The target is a YARHG domain-containing protein from an unclassified Clostridium.

Target sequence: MAENTNTQDDYYIFPDSDSRYYTEDELRMCADEELRLGRNEIYARHGYIFGSADLNSYFQSMNWYHGYLTADQFDDSVLNEYERANLDMIKREEEWRK

Starting nanobody, numbered sequentially along its chain: EVQLQASGGGLVQAGGSLRLSCAASRSLANAIAAGWYRQAPGKQRELVASIIFDDIKDYPDSVKGRFAISRDNAENTVYLQMNSLKPEDTAVYYCNTRRSISNQFWGQGTQVTVSS

Predicted structure:
Amino acid sequence: MAENTNTQDDYYIFPDSDSRYYTEDELRMCADEELRLGRNEIYARHGYIFGSADLNSYFQSMNWYHGYLTADQFDDSVLNEYERANLDMIKREEEWRK
Amino acid sequence: EVQLQASGGGLVQAGGSLRLSCAASRSLANAIAAGWYRQAPGKQRELVASIIFDDIKDYPDSVKGRFAISRDNAENTVYLQMNSLKPEDTAVYYCNTRRSISNQFWGQGTQVTVSS
């Protein structure tokens, strides 16, 4: 009964960022911190290692996270069309709120 | 499925306080985030408070310093403390819990009316 519920493996802000386009309306409903953490989560899913202490600490606490690519090693070509579009949308929403 | 019941709304004079409660029908331990939103007539629903993992709290500038979100997992309840209320805070307030952007649940609204 308790297995498969409430695991750390299920904690994604944007779990389908690689398979669907988010809408402006959905992103507008997100808190500032959700947008920031979720944007970085897209990189984290590809093994990006963060230099920022708070981002590093956040993703290290996630059971799904395995950092192996420094910023110098990371190549944006690993991102698919959904991820690239969603990053653009999230960045635009963050800029709009400034 | 999680059912959410929001309560605690009402009529209050400007400068007053209200505390909203959002009771969940099931454990909130699975929810990574909870939030309070409001919608005034003719306006879009907007976020007024969010809490992620019981400790990351976020507020828009319009309510920062006046509103406080908290979460009690033992009671399966999310709260919104609203202080220094202004007529501009008049709206229907909704609570939300979510495991992700794609897996979330909404409560029915509770009316808050702030008279000048």
């Amino acid at each position: 009964m308790a297995e498969n519920t409430n695991t750390q493996d299920d904690y994604y802000i944007f779990p389908d960022s690689d398979s669907r386009y988010y809408t402006e309306d959905e992103l507008r409903m997100c808190a500032d911190e959700e947008l920031r953490l979720g944007r970085n989560e897209i990189y984290a899913r590809h093994g990006y290692i963060f230099g920022s202490a708070d981002l590093n600490s956040y993703f290290q606490s996630m059971n799904w996270y395995h950092g192996y690519l420094t910023a110098d090693q990371f190549d944006d070509s690993v991102l698919n069309e959904y991820e690239r579009a969603n990053l653009d949308m999230i960045k635009r929403e963050e800029e709009w709120r400034k | 499925e999680v059912q959410l019941q929001a309560s605690g709304g009402g009529l209050v004079q400007a400068g007053g306080s209200l505390r909203l409660s959002c009771a969940a029908s099931r454990s909130l331990a699975n929810a990574i985030a909870a939030g309070w939103y409001r919608q005034a007539p003719g306006k879009q629903r907007e976020l007024v408070a969010s809490i992620i993992f019981d400790d990351i709290k976020d507020y828009p500038d319009s309510v920062k310093g006046r509103f406080a979100i908290s979460r009690d997992n033992a009671e399966n309840t999310v709260y919104l403390q609203m202080n220094s209320l202004k007529p501009e805070d008049t709206a229907v307030y909704y609570c939300n819990t979510r495991r992700s952007i794609s897996n979330q649940f909404w409560g029915q609204g509770t009316q808050v009316t702030v008279s000048s």

All structures and effects here come from computed predictions of the complex, not from measurement.

Round 1 makes the mutation S100P in the binder's CDR3, and predicted affinity falls. Serine lies against target P15, whereas proline meets target C30 and E34 in a shifted pose. Some new packing appears, but binder Y37 loses its hydrogen bond to the backbone of target M29. Proline's rigid ring may redirect the loop. The starting design remains the incumbent, the best so far.

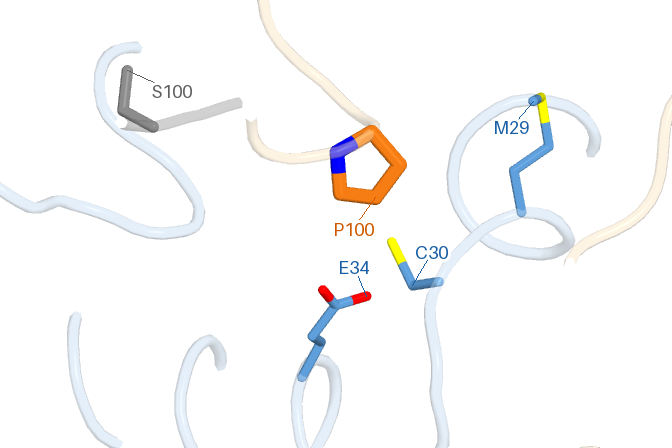
S100P near target M29, C30 and E34, with the old binder laid onto the new pose (old side chain gray, new orange, target residues blue). These views use one predicted model apiece and draw its polar contacts as dashes; only those that persist from model to model count as bonds in the text.

Round 2 tries R98Y, also in CDR3. Predicted binding is sharply reduced. Arginine forms a salt bridge with target E34, which neutral tyrosine cannot replace, and the variant has no reliable placement on the target. This suggests that the charge pair helps anchor the loop.

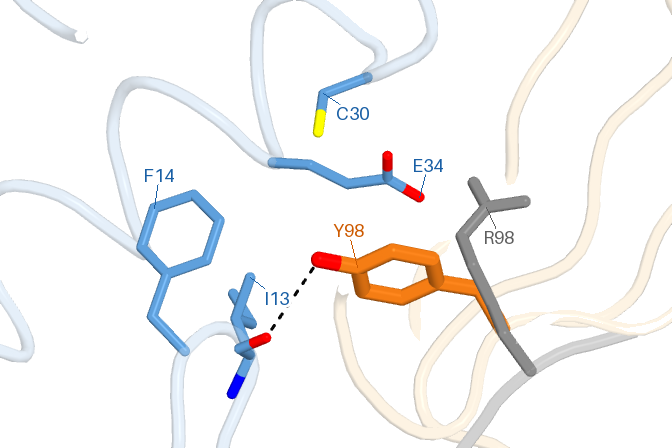
R98Y with target I13, F14, C30 and E34.

Round 3 combines A31V and I32V in CDR1 with D58E in CDR2, and predicted affinity rises. Binder V31 now grazes target Y11, while V32 keeps Y11 but gives up target Y12 and I13. The longer E58 preserves the hydrogen bonds to the backbone of target D32 and E33 and adds packing against both. That fit may outweigh the repulsion between acids, though no single mutation can take the credit. All three are carried forward.

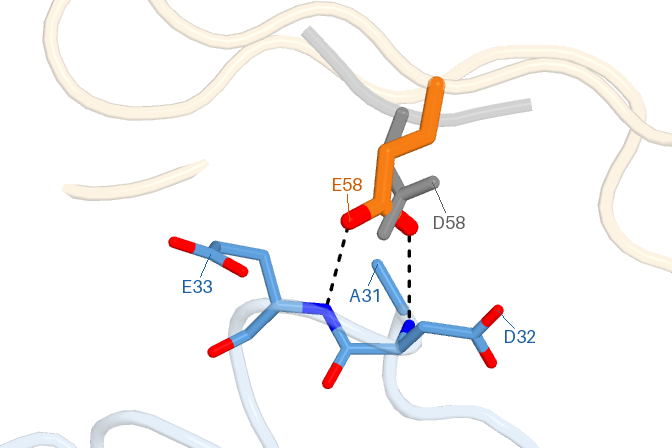
D58E beside target A31, D32 and E33.

With R99F in round 4, predicted binding is reduced. In the incumbent, this CDR3 arginine only brushes target Y11 and Y12, and phenylalanine brushes Y12 alone. Such faint contacts do not explain the loss.

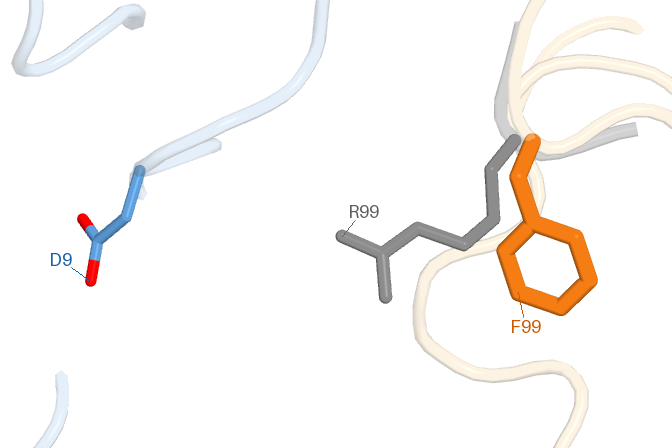
R99F with target D9.

Round 5 joins I52V and F53G in CDR2 to R99F, and predicted affinity falls steeply. Binder position 52 keeps target E33 but loses E34, and F99 remains marginal. Glycine removes the ring that binder F53 rests against target Y11 and Y58. Lost aromatic packing and a looser loop are plausible causes, but the effects are not separated.

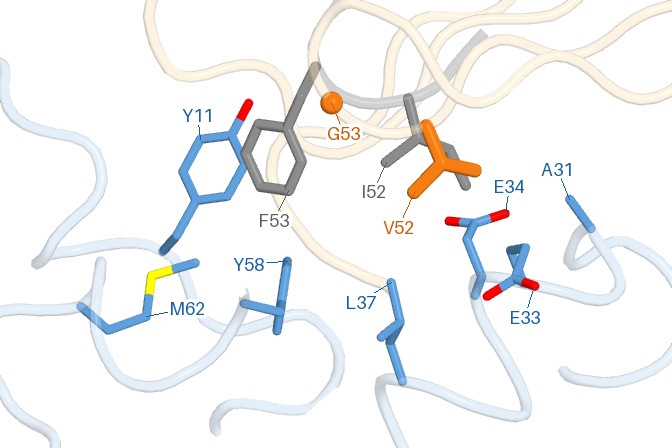
I52V and F53G with target Y11, A31, E33, E34, L37, Y58 and M62.

Round 6 pairs the reversions V31A and E58D with S102T in CDR3. Predicted binding is reduced. Threonine retains serine's hydrogen bonds to target D16 and R20. However, binder position 31 no longer reaches target Y11, and positions 52 and 58 both stop packing against target E33. The cost could lie in the reversions, in threonine's extra methyl group, or in both.

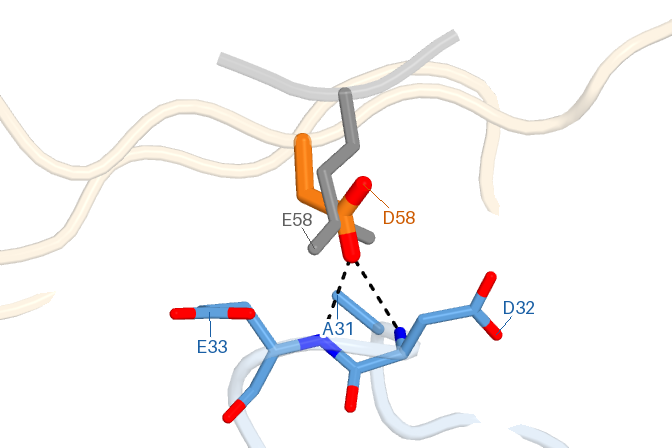
E58D beside target A31, D32 and E33.

Round 7 takes I52V alone, and predicted affinity rises. The smaller valine stays against target E33 and lets go of E34, while binder L47 loses its packing with target A31. These losses offer no clear reason for the gain. The result does suggest that the decline in round 5 comes from F53G, R99F or the combination. V52 joins the incumbent.

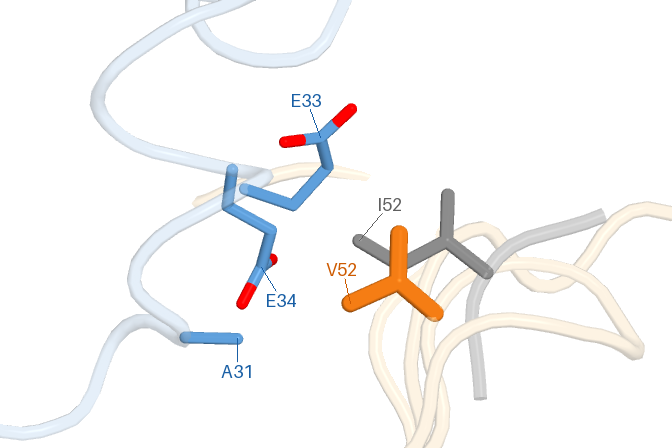
I52V with target A31, E33 and E34.

In round 8, the CDR1 mutation A34V leaves predicted binding essentially unchanged. Neither side chain makes lasting contact with the target. Binder V32 and V52 gain packing against target E34, and binder L47 against target A31, but added contacts need not mean a better design. The incumbent keeps alanine.

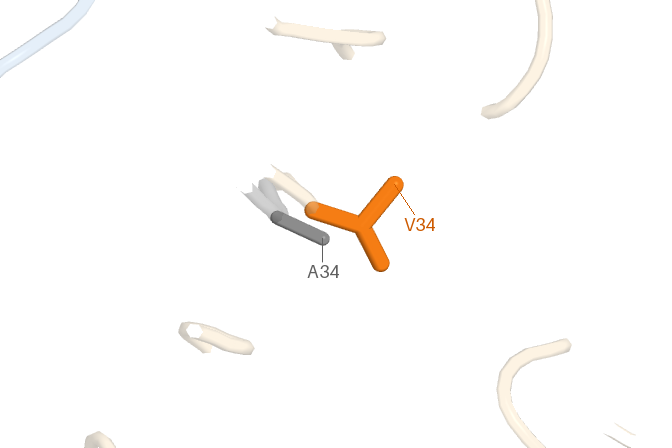
A34V, with no target residue near enough to draw.

Round 9 introduces I56F and E58T in CDR2 along with R99K. Predicted affinity falls a long way. Binder F56 lies against target E33 as isoleucine does, and K99 is as peripheral as arginine. T58, however, only skims target D32 and E33, and binder V52 also loses E33. The likeliest cost is the missing hydrogen bonds at position 58, since a carboxylate is well suited to accept them from backbone amides.

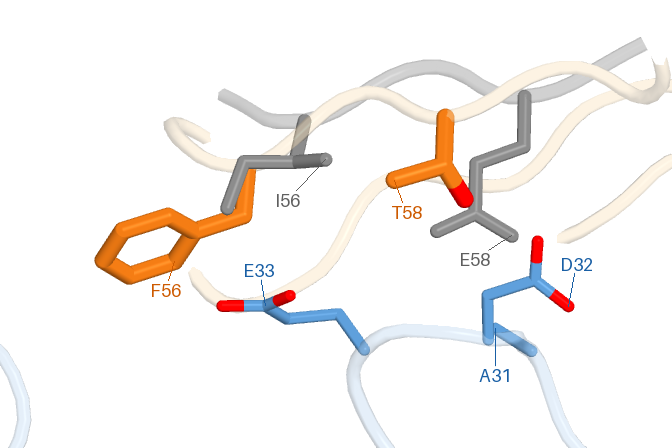
E58T and I56F with target A31, D32 and E33.

Round 10 tests S102N, and predicted binding is reduced. Asparagine still hydrogen-bonds to target D16 and R20, so the contacts alone do not account for the outcome. Together with the threonine variant, it hints that compact serine fits this polar site more comfortably.

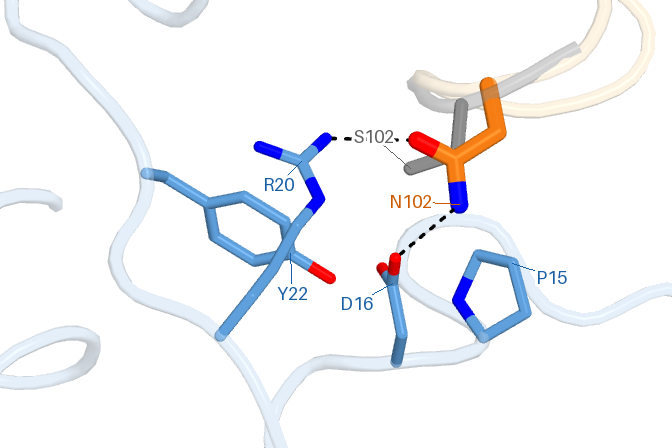
S102N among target P15, D16, R20 and Y22.

Round 11 brings N30R in CDR1 together with R98P and S102E, and predicted affinity drops sharply. No dependable pose emerges. In the incumbent, N30 only grazes target N6, but R98 pairs with target E34 and S102 bonds to target D16 and R20. Proline removes the salt bridge, echoing round 2, and glutamate would put an acid near D16. Any of the three mutations may contribute.

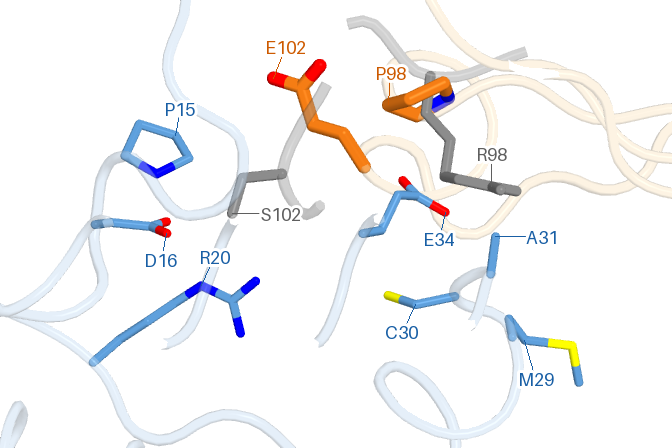
R98P and S102E laid onto the earlier design's pose, with target residues including D16, R20 and E34.

Round 12 makes F53W. Predicted binding is reduced. The larger ring keeps target Y58 but trades Y11 for M62, and renewed packing by binder L47 and V52 does not compensate. Both glycine and tryptophan lose target Y11, so phenylalanine may be the size best suited to span the two tyrosines.

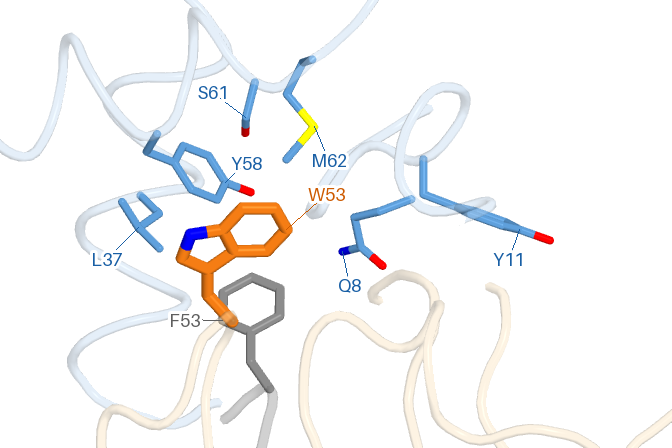
F53W with target Q8, Y11, L37, Y58, S61 and M62.

Round 13 combines N30D, S50D and S100A, and predicted binding is greatly reduced. The variant cannot be placed with confidence, leaving only the old contacts as a guide. Binder N30 and S50, the latter in CDR2, lightly touch target N6 and A31 respectively, and binder S100 rests on target P15. The added acids may be repelled by an already acidic surface, or the loop may miss the hydroxyl of S100.

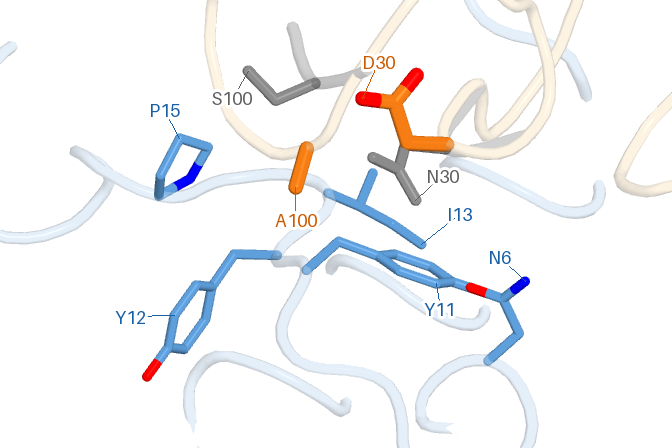
S100A and N30D laid onto the earlier design's pose, with target N6, Y11, Y12, I13 and P15.

With S100I alone in round 14, predicted affinity falls heavily. Serine sits against target P15, but with isoleucine the pose becomes uncertain. Given the proline and alanine variants as well, this position seems to favor a residue that is both small and polar.

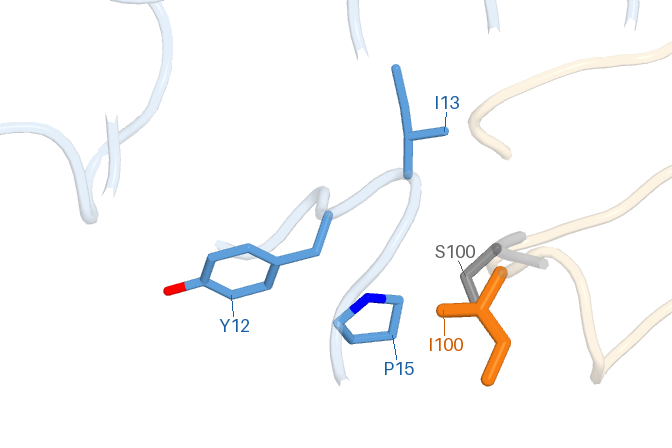
S100I near target Y12, I13 and P15.

Round 15 makes L28I in CDR1, and predicted binding is improved. Neither isomer has a stable contact with the target, yet binder V32, V52 and R98 all gain packing against target E34. The effect is probably indirect, with the differently branched side chain adjusting how CDR1 and its neighbors sit. This variant becomes the incumbent.

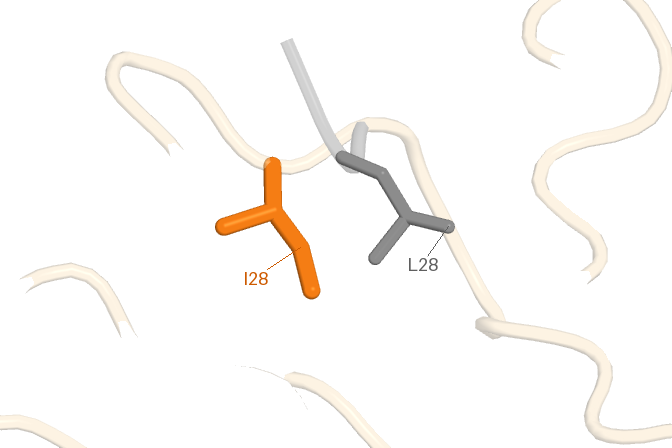
L28I, with no target residue near enough to draw.

Round 16 applies N30Q, F53W and S100Y. Predicted affinity falls markedly, and no convincing pose remains. In the incumbent, N30 lies against target Y11, F53 against target Y11, L37 and Y58, and S100 against target P15. Enlarging all three may crowd the interface. Earlier rounds cast suspicion on F53W and on replacing S100, while the effect of N30Q is unknown.

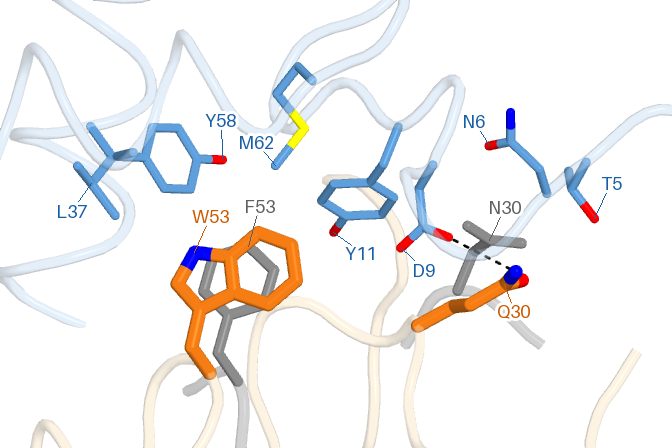
F53W and N30Q with target residues including N6, Y11, L37, Y58 and M62.

The best design overall comes from round 15. It carries L28I, A31V, I32V, I52V and D58E, and its predicted binding is far better than that of the start, with a confidently modelled interface.

Final sequence: EVQLQASGGGLVQAGGSLRLSCAASRSIANVVAAGWYRQAPGKQRELVASIVFDDIKEYPDSVKGRFAISRDNAENTVYLQMNSLKPEDTAVYYCNTRRSISNQFWGQGTQVTVSS

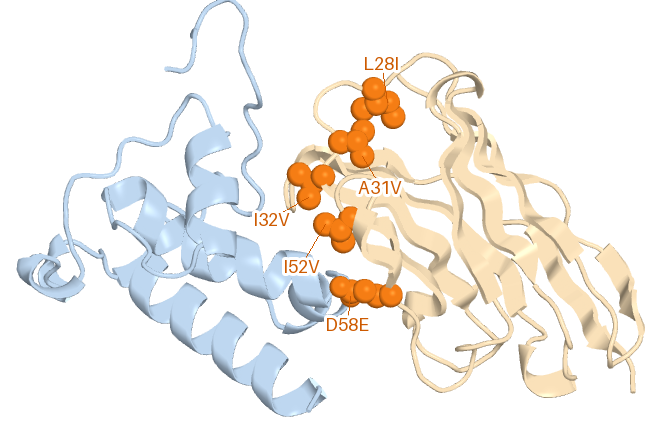
The final complex, with the target pale blue, the binder pale orange and side chains that differ from the start as orange spheres.

Against this target, the predictions favor a CDR3 with a positive arginine at 98 for target E34, and small, polar serines at 100 and 102 for target P15, D16 and R20. Binder I101 pairs its backbone with target I13 and nestles against target F14, Y22 and E26, while framework Y37 holds target M29. No round varies I101 or Y37, so their value is inferred from contacts alone.

In CDR2, the favored residues are phenylalanine at 53 for target Y11, L37 and Y58, a compact valine at 52, and a carboxylate at 58 for the backbone of target D32 and E33. Glutamate fills that role in the best design despite the nearby like charge. In CDR1, the predictions favor modest aliphatic changes: isoleucine at 28 and, as part of a combination, valines at 31 and 32. They disfavor removing the charge at 98, replacing R99 with phenylalanine, exchanging the serines at 100 or 102, and enlarging F53. On weaker evidence from combined mutations, they also disfavor removing the ring at 53, losing the carboxylate at 58, and adding acids at 30 and 50.